# Reading the surface of a PilZ domain

A tryptophan, with its broad, flat ring, is the most distinctive residue of this site on a PilZ domain-containing protein from Hyphomicrobiales. The binder is a 90-residue miniprotein.

Target sequence: MEPARTPVERRLSNRTRCSHLAEIKIGANVTIHAIVKDLSGGGAKIQLPRDAWMPRSFVLSIPDKLLYQQAICRWRRGDFAGLEFVADQP

Starting binder: MSLRRLRRLLRRFRRLIRRFRRRLRRLGLRNFTVELRQLPEVDGVPGFYAIITDSSGQTYVAYAEETDEGPTFVFARFENGQARRIEQVQ

Predicted starting complex, target first:
């Protein structure tokens, strides 16, 4: 039995529950859409269908927050994925 | 990762993409473009995917998944902001 709330939401910093549209741009004209459900300085939790593909490394765009962050998908569980924000590589 | 390993992985990926293109042609799809993308390494593992667009504007993603039995290719159709798996090829 899981506890009522998982610690993931408080792992690195205060996480804010939210519902923002996120975009993952692949190729020249293709965008994968997801919903950011939790956001912190070190990462995010996003929702997308469990059978949908996404790349392991990408720039996460959250237009409502004017945020562009290089991200790595660290886990996928059900309809959720956990992302770690990383510095851009040269 | 050595340049030799990277070239070997890319050759394998290109061979699998050719099989995928042949399948599209057997389905009557002509005039399509292929955009190959290489992802930054994640934990020492490089990633690749291909974006395939046919003349009607329908978009597909081909990508490799590692399994216990070796890498497989997965073919996904892009619909409603998601790349949904429709086929897996060894």
């Amino acid at each position: 039995m899981e506890p009522a709330r998982t610690p993931v939401e408080r792992r690195l910093s205060n996480r804010t529950r939210c519902s923002h549209l996120a975009e993952i741009k692949i190729g020249a004209n293709v965008t994968i859409h997801a919903i950011v459900k939790d956001l912190s300085g070190g990462g995010a939790k996003i929702q997308l269908p469990r059978d949908a593909w996404m790349p392991r490394s990408f720039v996460l765009s959250i237009p409502d927050k004017l945020l562009y962050q290089q991200a790595i998908c660290r886990w996928r569980r059900g309809d959720f994925a956990g992302l770690e924000f990383v510095a851009d590589q040269p | 990762m050595s340049l030799r390993r990277l070239r070997r992985l890319l050759r394998r990926f290109r061979r699998l993409i050719r099989r995928f293109r042949r399948r599209l042609r057997r389905l009557g799809l002509r005039n399509f473009t292929v955009e190959l993308r290489q992802l930054p390494e994640v934990d020492g593992v490089p990633g690749f995917y291909a974006i395939i667009t046919d003349s009607s504007g329908q978009t597909y993603v081909a990508y490799a998944e590692e399994t216990d039995e070796g890498p497989t290719f997965v073919f996904a159709r892009f619909e409603n902001g998601q790349a949904r798996r429709i086929e897996q090829v060894q």

All structures and outcomes here are computed from models of the interface, and none is measured. Each step edits the parent, the best binder so far. Edited residues belong to the binder, and the residues they touch belong to the target.

## The edge strand and the flanks

Q: Glycine 81 to isoleucine comes with alanine 83 to valine. Gly81 makes a backbone hydrogen bond with target His33, while Ala83 makes one with Trp53 and packs against it. What do branched side chains do here?

A: They bring a large predicted loss, and the model cannot place the binder reliably. Branching close to the backbone may disturb these bonds, though either edit could be responsible.

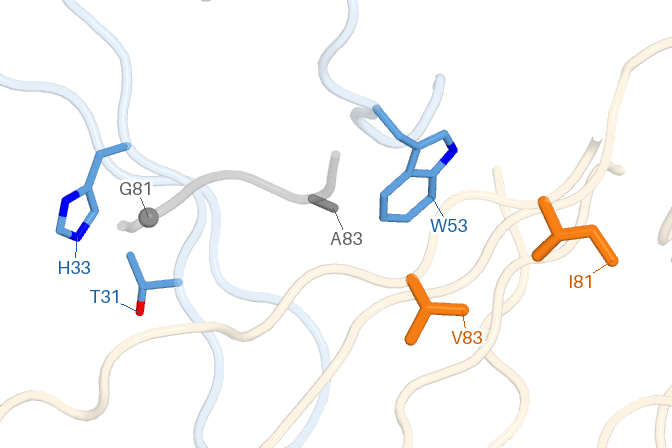
Glycine 81 to isoleucine and alanine 83 to valine, overlaid on the parent's pose near Thr31, His33 and Trp53, with old side chains gray, new ones orange and target residues blue. Each close-up shows one of several predicted models, with close polar atoms joined by dashes; the text counts only contacts that most of the models share.

Q: Glu35 rests on target Gly27 and hydrogen-bonds to the Ala28 backbone, while Arg37 grazes Gly27. What about glutamate 35 to aspartate with arginine 37 to valine?

A: The pair is predicted to be tolerated, but the parent stays. Asp35 only brushes Gly27 and Val37 has no lasting contact, suggesting that the original contacts contribute little.

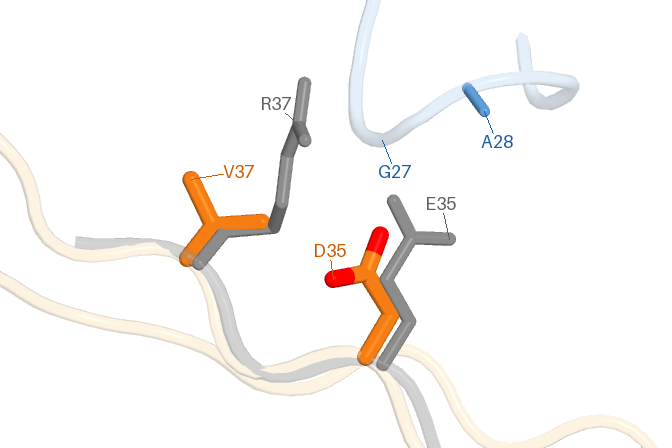
Glutamate 35 to aspartate and arginine 37 to valine, by target Gly27 and Ala28.

Q: Arg37 lightly touches target Gly27, as Pro40 does Ser57. How do arginine 37 to aspartate and proline 40 to leucine fare?

A: They are predicted to be highly damaging, leaving no dependable pose. Such faint contacts cannot explain this; the proline may help shape its loop.

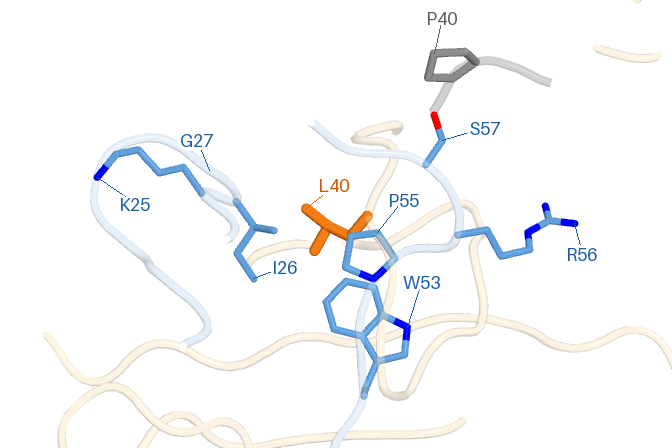
Proline 40 to leucine, overlaid on the parent's pose near target Pro55, Arg56 and Ser57.

Q: Asp43 forms a salt bridge with target Arg74, and Arg85 skims Asp51. What follows from aspartate 43 to glutamate with arginine 85 to serine?

A: A large predicted loss follows, with no credible binding arrangement. Glutamate keeps the negative charge and Arg85 makes little contact, so the cause is unclear.

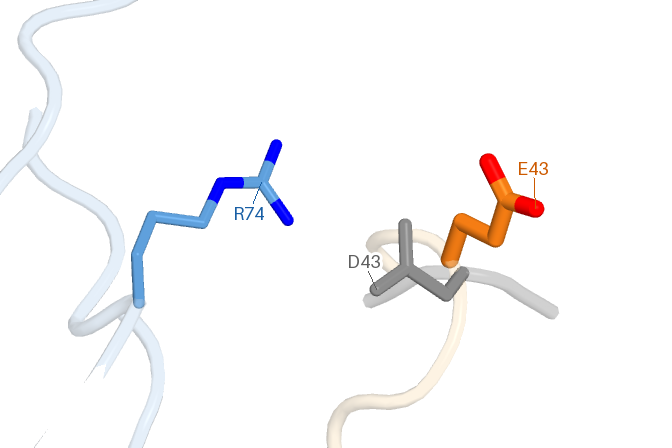
Aspartate 43 to glutamate, overlaid on the parent's pose beside target Arg74.

## The face of the sheet

Q: Ile51 packs against target Ile26, and Arg84 pairs with the charge of target Asp51. What happens with isoleucine 51 to serine and arginine 84 to methionine?

A: The variant badly underperforms in silico. Ser51 merely grazes Val30, and Met84 lies against Asp51 and Ala52 without a salt bridge. Losing hydrophobic cover, the charge pair or both probably accounts for it.

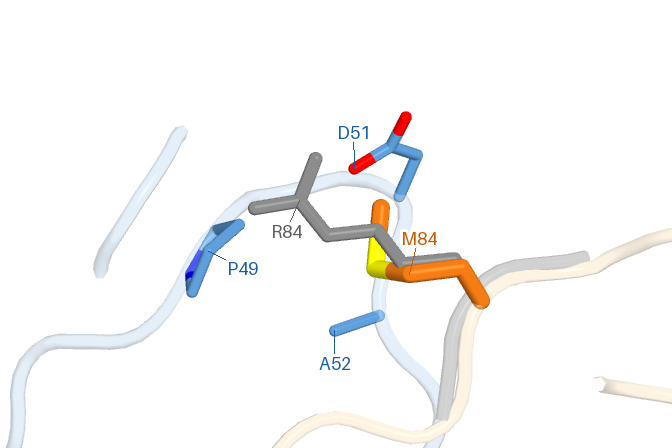
Arginine 84 to methionine, near target Pro49, Asp51 and Ala52.

Q: Glu35 meets target Gly27 and Ala28, and Gly81 bonds to His33. Where do glutamate 35 to arginine and glycine 81 to leucine lead?

A: They are expected to reduce affinity sharply, and the pose becomes uncertain. The loop may favor glycine's flexibility, but the charge reversal at 35 is another candidate.

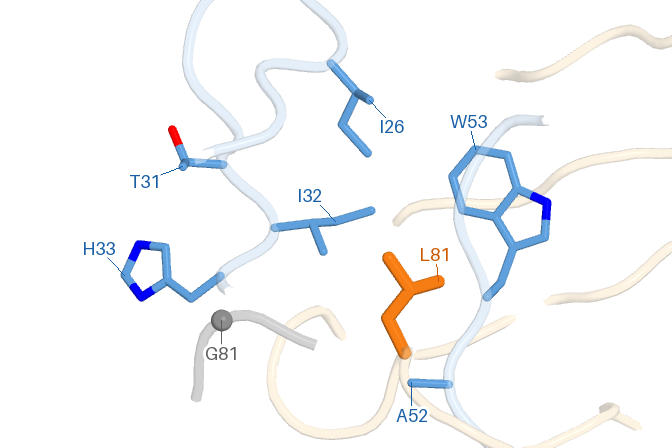
Glycine 81 to leucine, overlaid on the parent's pose near target Ile32 and His33.

Q: Arg37 brushes target Gly27, and Tyr63 packs against Trp53. Consider arginine 37 to leucine with tyrosine 63 to histidine: what is the result?

A: It is a predicted loss, despite new contacts. Leu37 settles on Gly27, and His63 both touches and hydrogen-bonds to Trp53. However, binder Tyr49 leaves Ile26 and binder Gln82 leaves Ala52, so the added bond may not repay the lost packing.

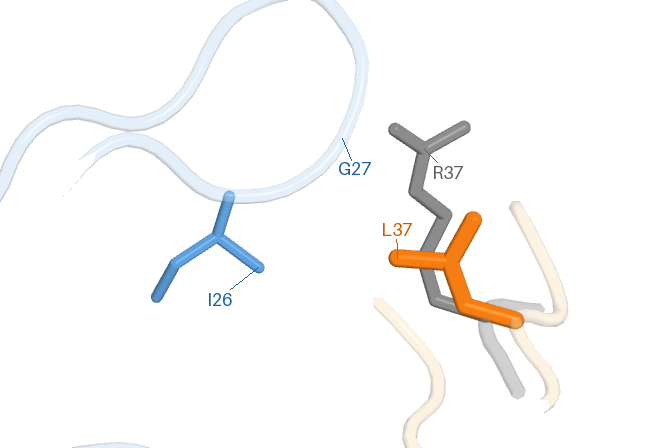
Arginine 37 to leucine, beside target Ile26 and Gly27.

Q: Ile51 covers target Ile26, and Phe78 spans Val30, Thr31 and Ile32. What comes of isoleucine 51 to glycine with phenylalanine 78 to asparagine?

A: The pair is predicted to be severely damaging, and no reliable complex emerges. Both edits remove hydrophobic bulk, which likely leaves this greasy target patch without a partner.

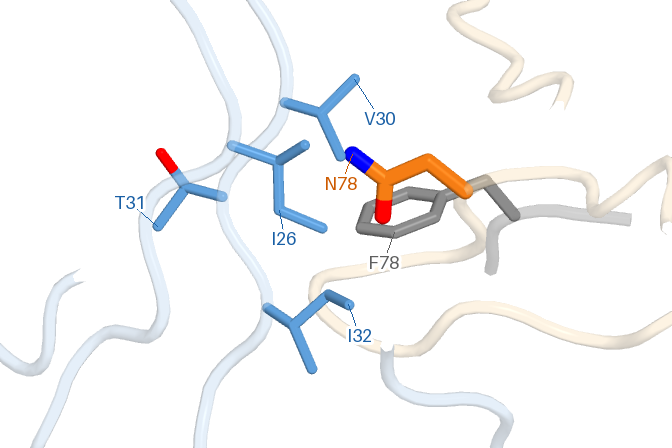
Phenylalanine 78 to asparagine, by target Ile26, Val30, Thr31 and Ile32.

Q: Val45 just reaches target Arg56, while Tyr63 lies against Trp53. How does the model judge valine 45 to threonine with tyrosine 63 to leucine?

A: It predicts a large loss and finds no convincing pose. Threonine is close to valine in shape, so the missing aromatic ring beside Trp53 is the likelier cause.

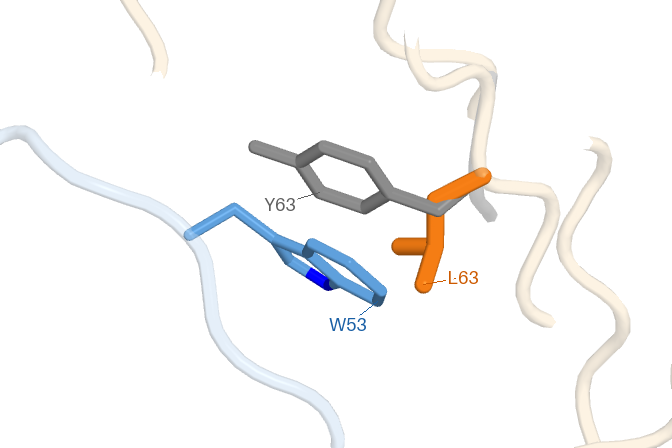
Tyrosine 63 to leucine, overlaid on the parent's pose beside target Trp53.

Q: Pro40 grazes target Ser57, and Ile51 sits on Ile26. What do proline 40 to methionine and isoleucine 51 to lysine do?

A: They underperform heavily in silico, with the binder's placement unresolved. Burying lysine's charge against hydrophobic residues would be costly, although the loop also loses its proline.

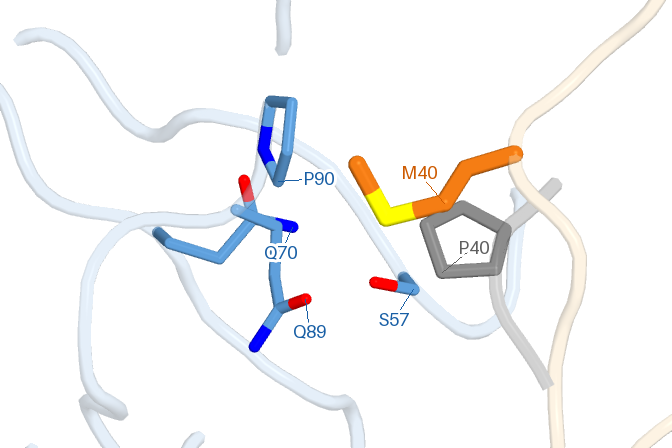
Proline 40 to methionine, with target Ser57, Gln70, Gln89 and Pro90.

Q: Arginine 37 to leucine returns, now with tyrosine 63 to arginine. With Arg37 skimming target Gly27 and Tyr63 against Trp53, what should we expect?

A: Affinity is expected to fall steeply, and no pose is trustworthy. The same leucine does less harm alongside His63, which suggests that arginine suits position 63 less than a ring does.

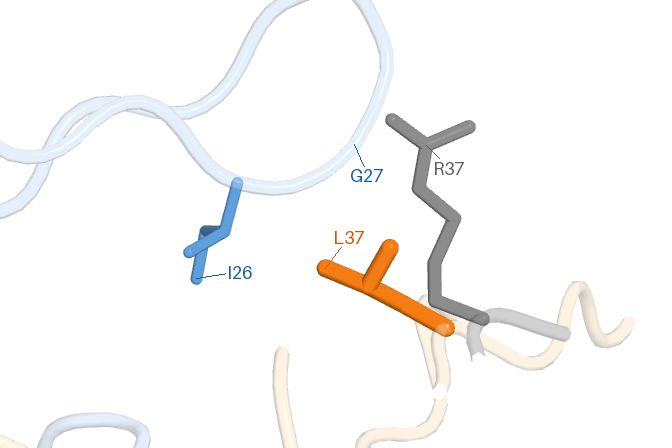
Arginine 37 to leucine, overlaid on the parent's pose near target Ile26 and Gly27.

## The rim and the hydrophobic patch

Q: Glu35 contacts target Gly27 and Ala28, and Arg85 brushes Asp51. What is the effect of glutamate 35 to proline with arginine 85 to phenylalanine?

A: The effect is a large predicted loss. Pro35 has no stable contact, and Phe85 reaches Trp53 while binder Tyr49 leaves it. Proline lacks a backbone hydrogen-bond donor and may distort its strand, but neither edit is tested alone.

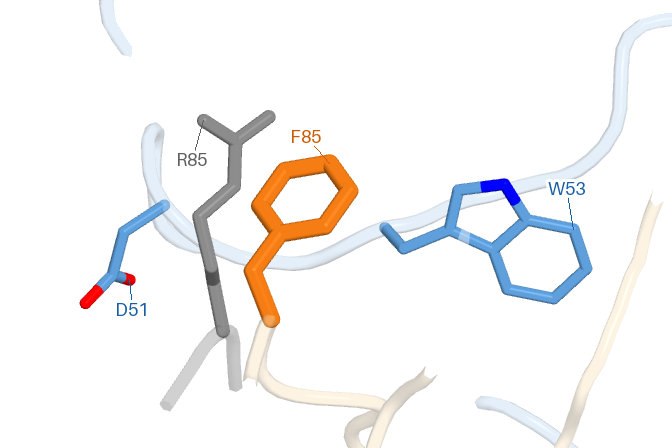
Arginine 85 to phenylalanine, near target Asp51 and Trp53.

Q: Glutamate 35 to aspartate now accompanies valine 42 to alanine. Glu35 touches target Gly27 and Ala28, and Val42 packs against Arg56 and Ile72. How do the shorter side chains fare?

A: They underperform in silico. Asp35 loses contact, and Ala42 keeps Arg56 but not Ile72. Since Asp35 is tolerated in an earlier pairing, the lost packing at 42 is the more plausible cause.

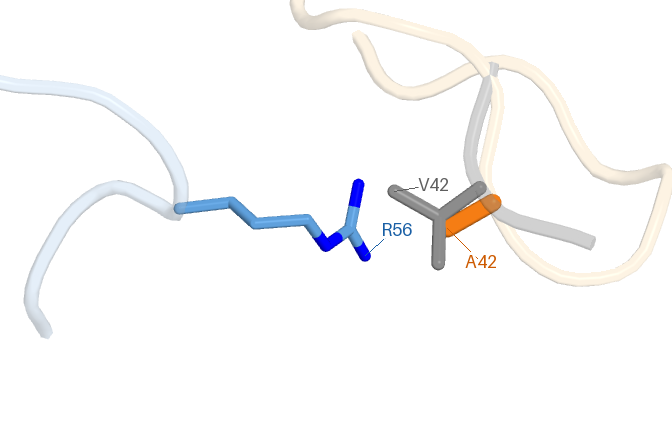
Valine 42 to alanine beside target Arg56, with the parent overlaid on the new pose.

Q: Phe78 covers target Val30, Thr31 and Ile32, and Gly81 bonds to His33. What about phenylalanine 78 to glutamate with glycine 81 to lysine?

A: This is predicted to be damaging. Lys81 keeps the backbone bond and packs on His33, so that bond does not require glycine. Glu78 only skims Asn29, Val30 and Thr31, and its charge probably suits the patch poorly.

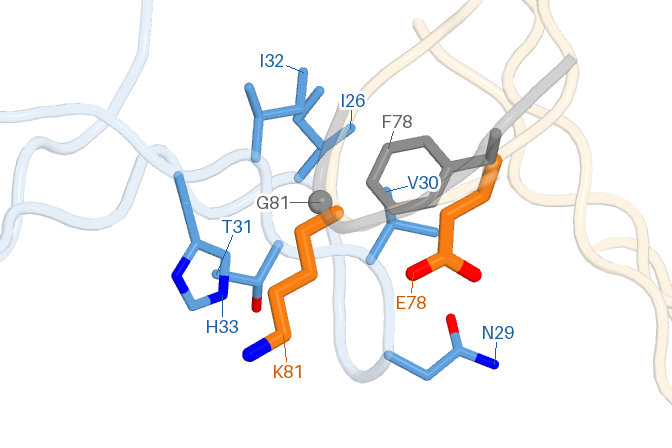
Phenylalanine 78 to glutamate and glycine 81 to lysine, along target Asn29 through His33.

Q: Tyr49 packs against target Ile26 and Trp53, and Ala83 touches and bonds to Trp53. Where do tyrosine 49 to valine and alanine 83 to leucine leave us?

A: They leave us with a predicted loss. Leu83 keeps its bond and adds Val30 and Ile32, but Val49 hardly reaches Ile26. Binder Val61 also loses Trp53 and binder Phe78 loses Ile32, so leucine may displace neighbors without replacing the tyrosine's coverage.

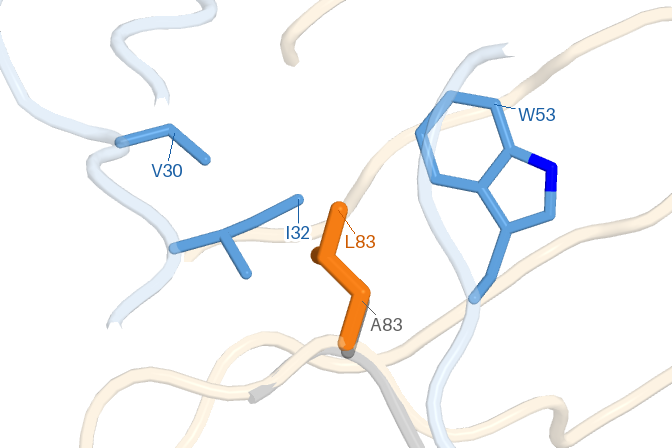
Alanine 83 to leucine, among target Val30, Ile32 and Trp53.

## The loop facing the arginines

Q: Asp43 pairs with target Arg74, while Ala62 has no regular target contact. What happens with aspartate 43 to glutamate and alanine 62 to glycine?

A: The variant outperforms in silico and becomes the parent. The pose shifts, and Glu43 bridges both Arg56 and Arg74 while packing against Ile72. Binder Ile51 and Val61 gain Val30, though Tyr49 leaves Trp53. Glutamate's reach may help, but it also appears in a large loss alongside Ser85, so Gly62 could matter even without touching the target.

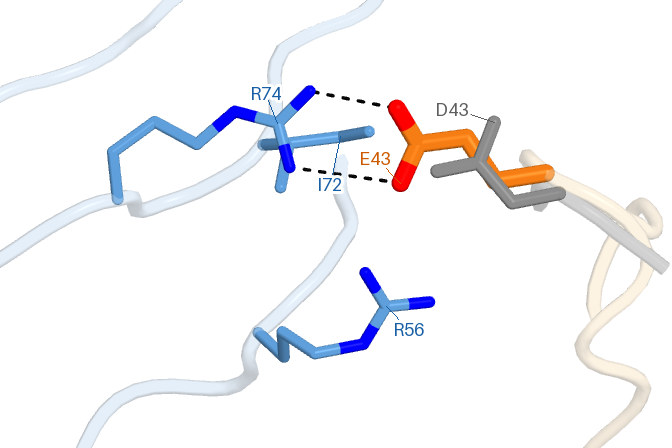
Aspartate 43 to glutamate near target Arg56, Ile72 and Arg74, with the earlier parent overlaid on the new pose.

Q: In this parent, Val45 packs against target Arg56, and Phe78 against Val30, Thr31 and Ile32. What do valine 45 to threonine and phenylalanine 78 to isoleucine bring?

A: They bring a predicted gain, and both are kept. Thr45 only brushes Arg56 and Ile78 packs on Val30 alone, so the contacts do not explain the improvement. Unlike asparagine and glutamate, isoleucine keeps position 78 hydrophobic, and it generally suits strands.

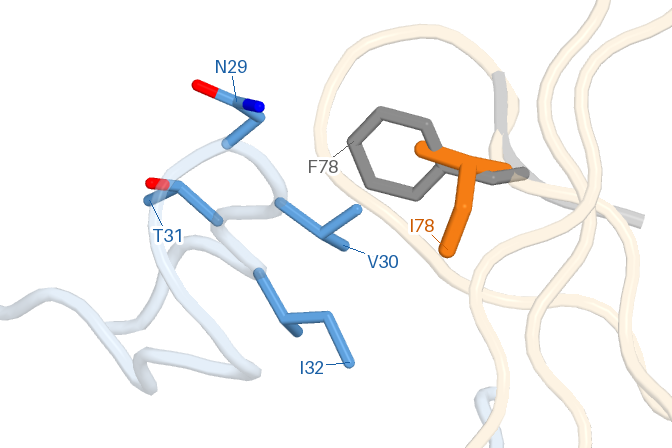
Phenylalanine 78 to isoleucine, beside target Asn29, Val30, Thr31 and Ile32.

## What the target wants

The best design carries Glu43, Thr45, Gly62 and Ile78. It far outperforms the start in silico, with a confidently modelled interface.

Final binder: MSLRRLRRLLRRFRRLIRRFRRRLRRLGLRNFTVELRQLPEVEGTPGFYAIITDSSGQTYVGYAEETDEGPTFVFARIENGQARRIEQVQ

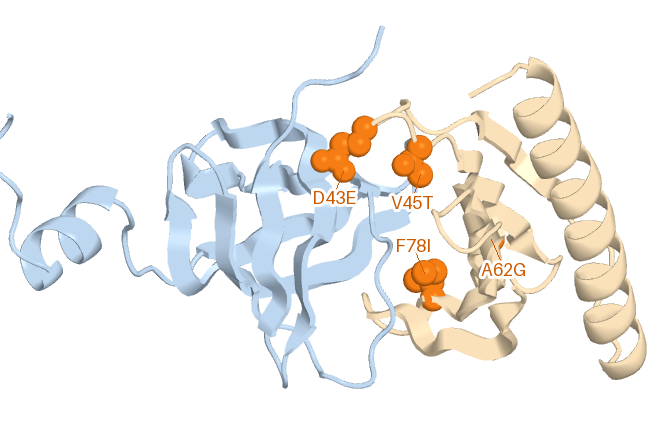
The final complex, with the target pale blue, the binder pale orange and side chains that differ from the start as orange spheres.

The predictions favor enclosing target Trp53 with binder Val61, Tyr63, Val74, Ala76 and Ala83, with tyrosine preferred at 63. They favor hydrophobic cover for target Ile26 and Val30, supplied by binder Tyr49, Ile51, Val61 and Ile78. Binder residues 81 to 83 hold the edge through hydrogen bonds to the backbone of target His33 and Trp53.

On the charged flank, binder Glu43 pairs with target Arg74 and binder Glu65 with Arg56, while binder Val42 packs against Gln70, Ile72 and Val86.

Because every edit comes in a pair, the cautions are inferences. The predictions disfavor polar or charged residues at binder positions 51 and 78, shrinking 42 or 49, enlarging 81 or 83, and replacing Pro40 or Arg85.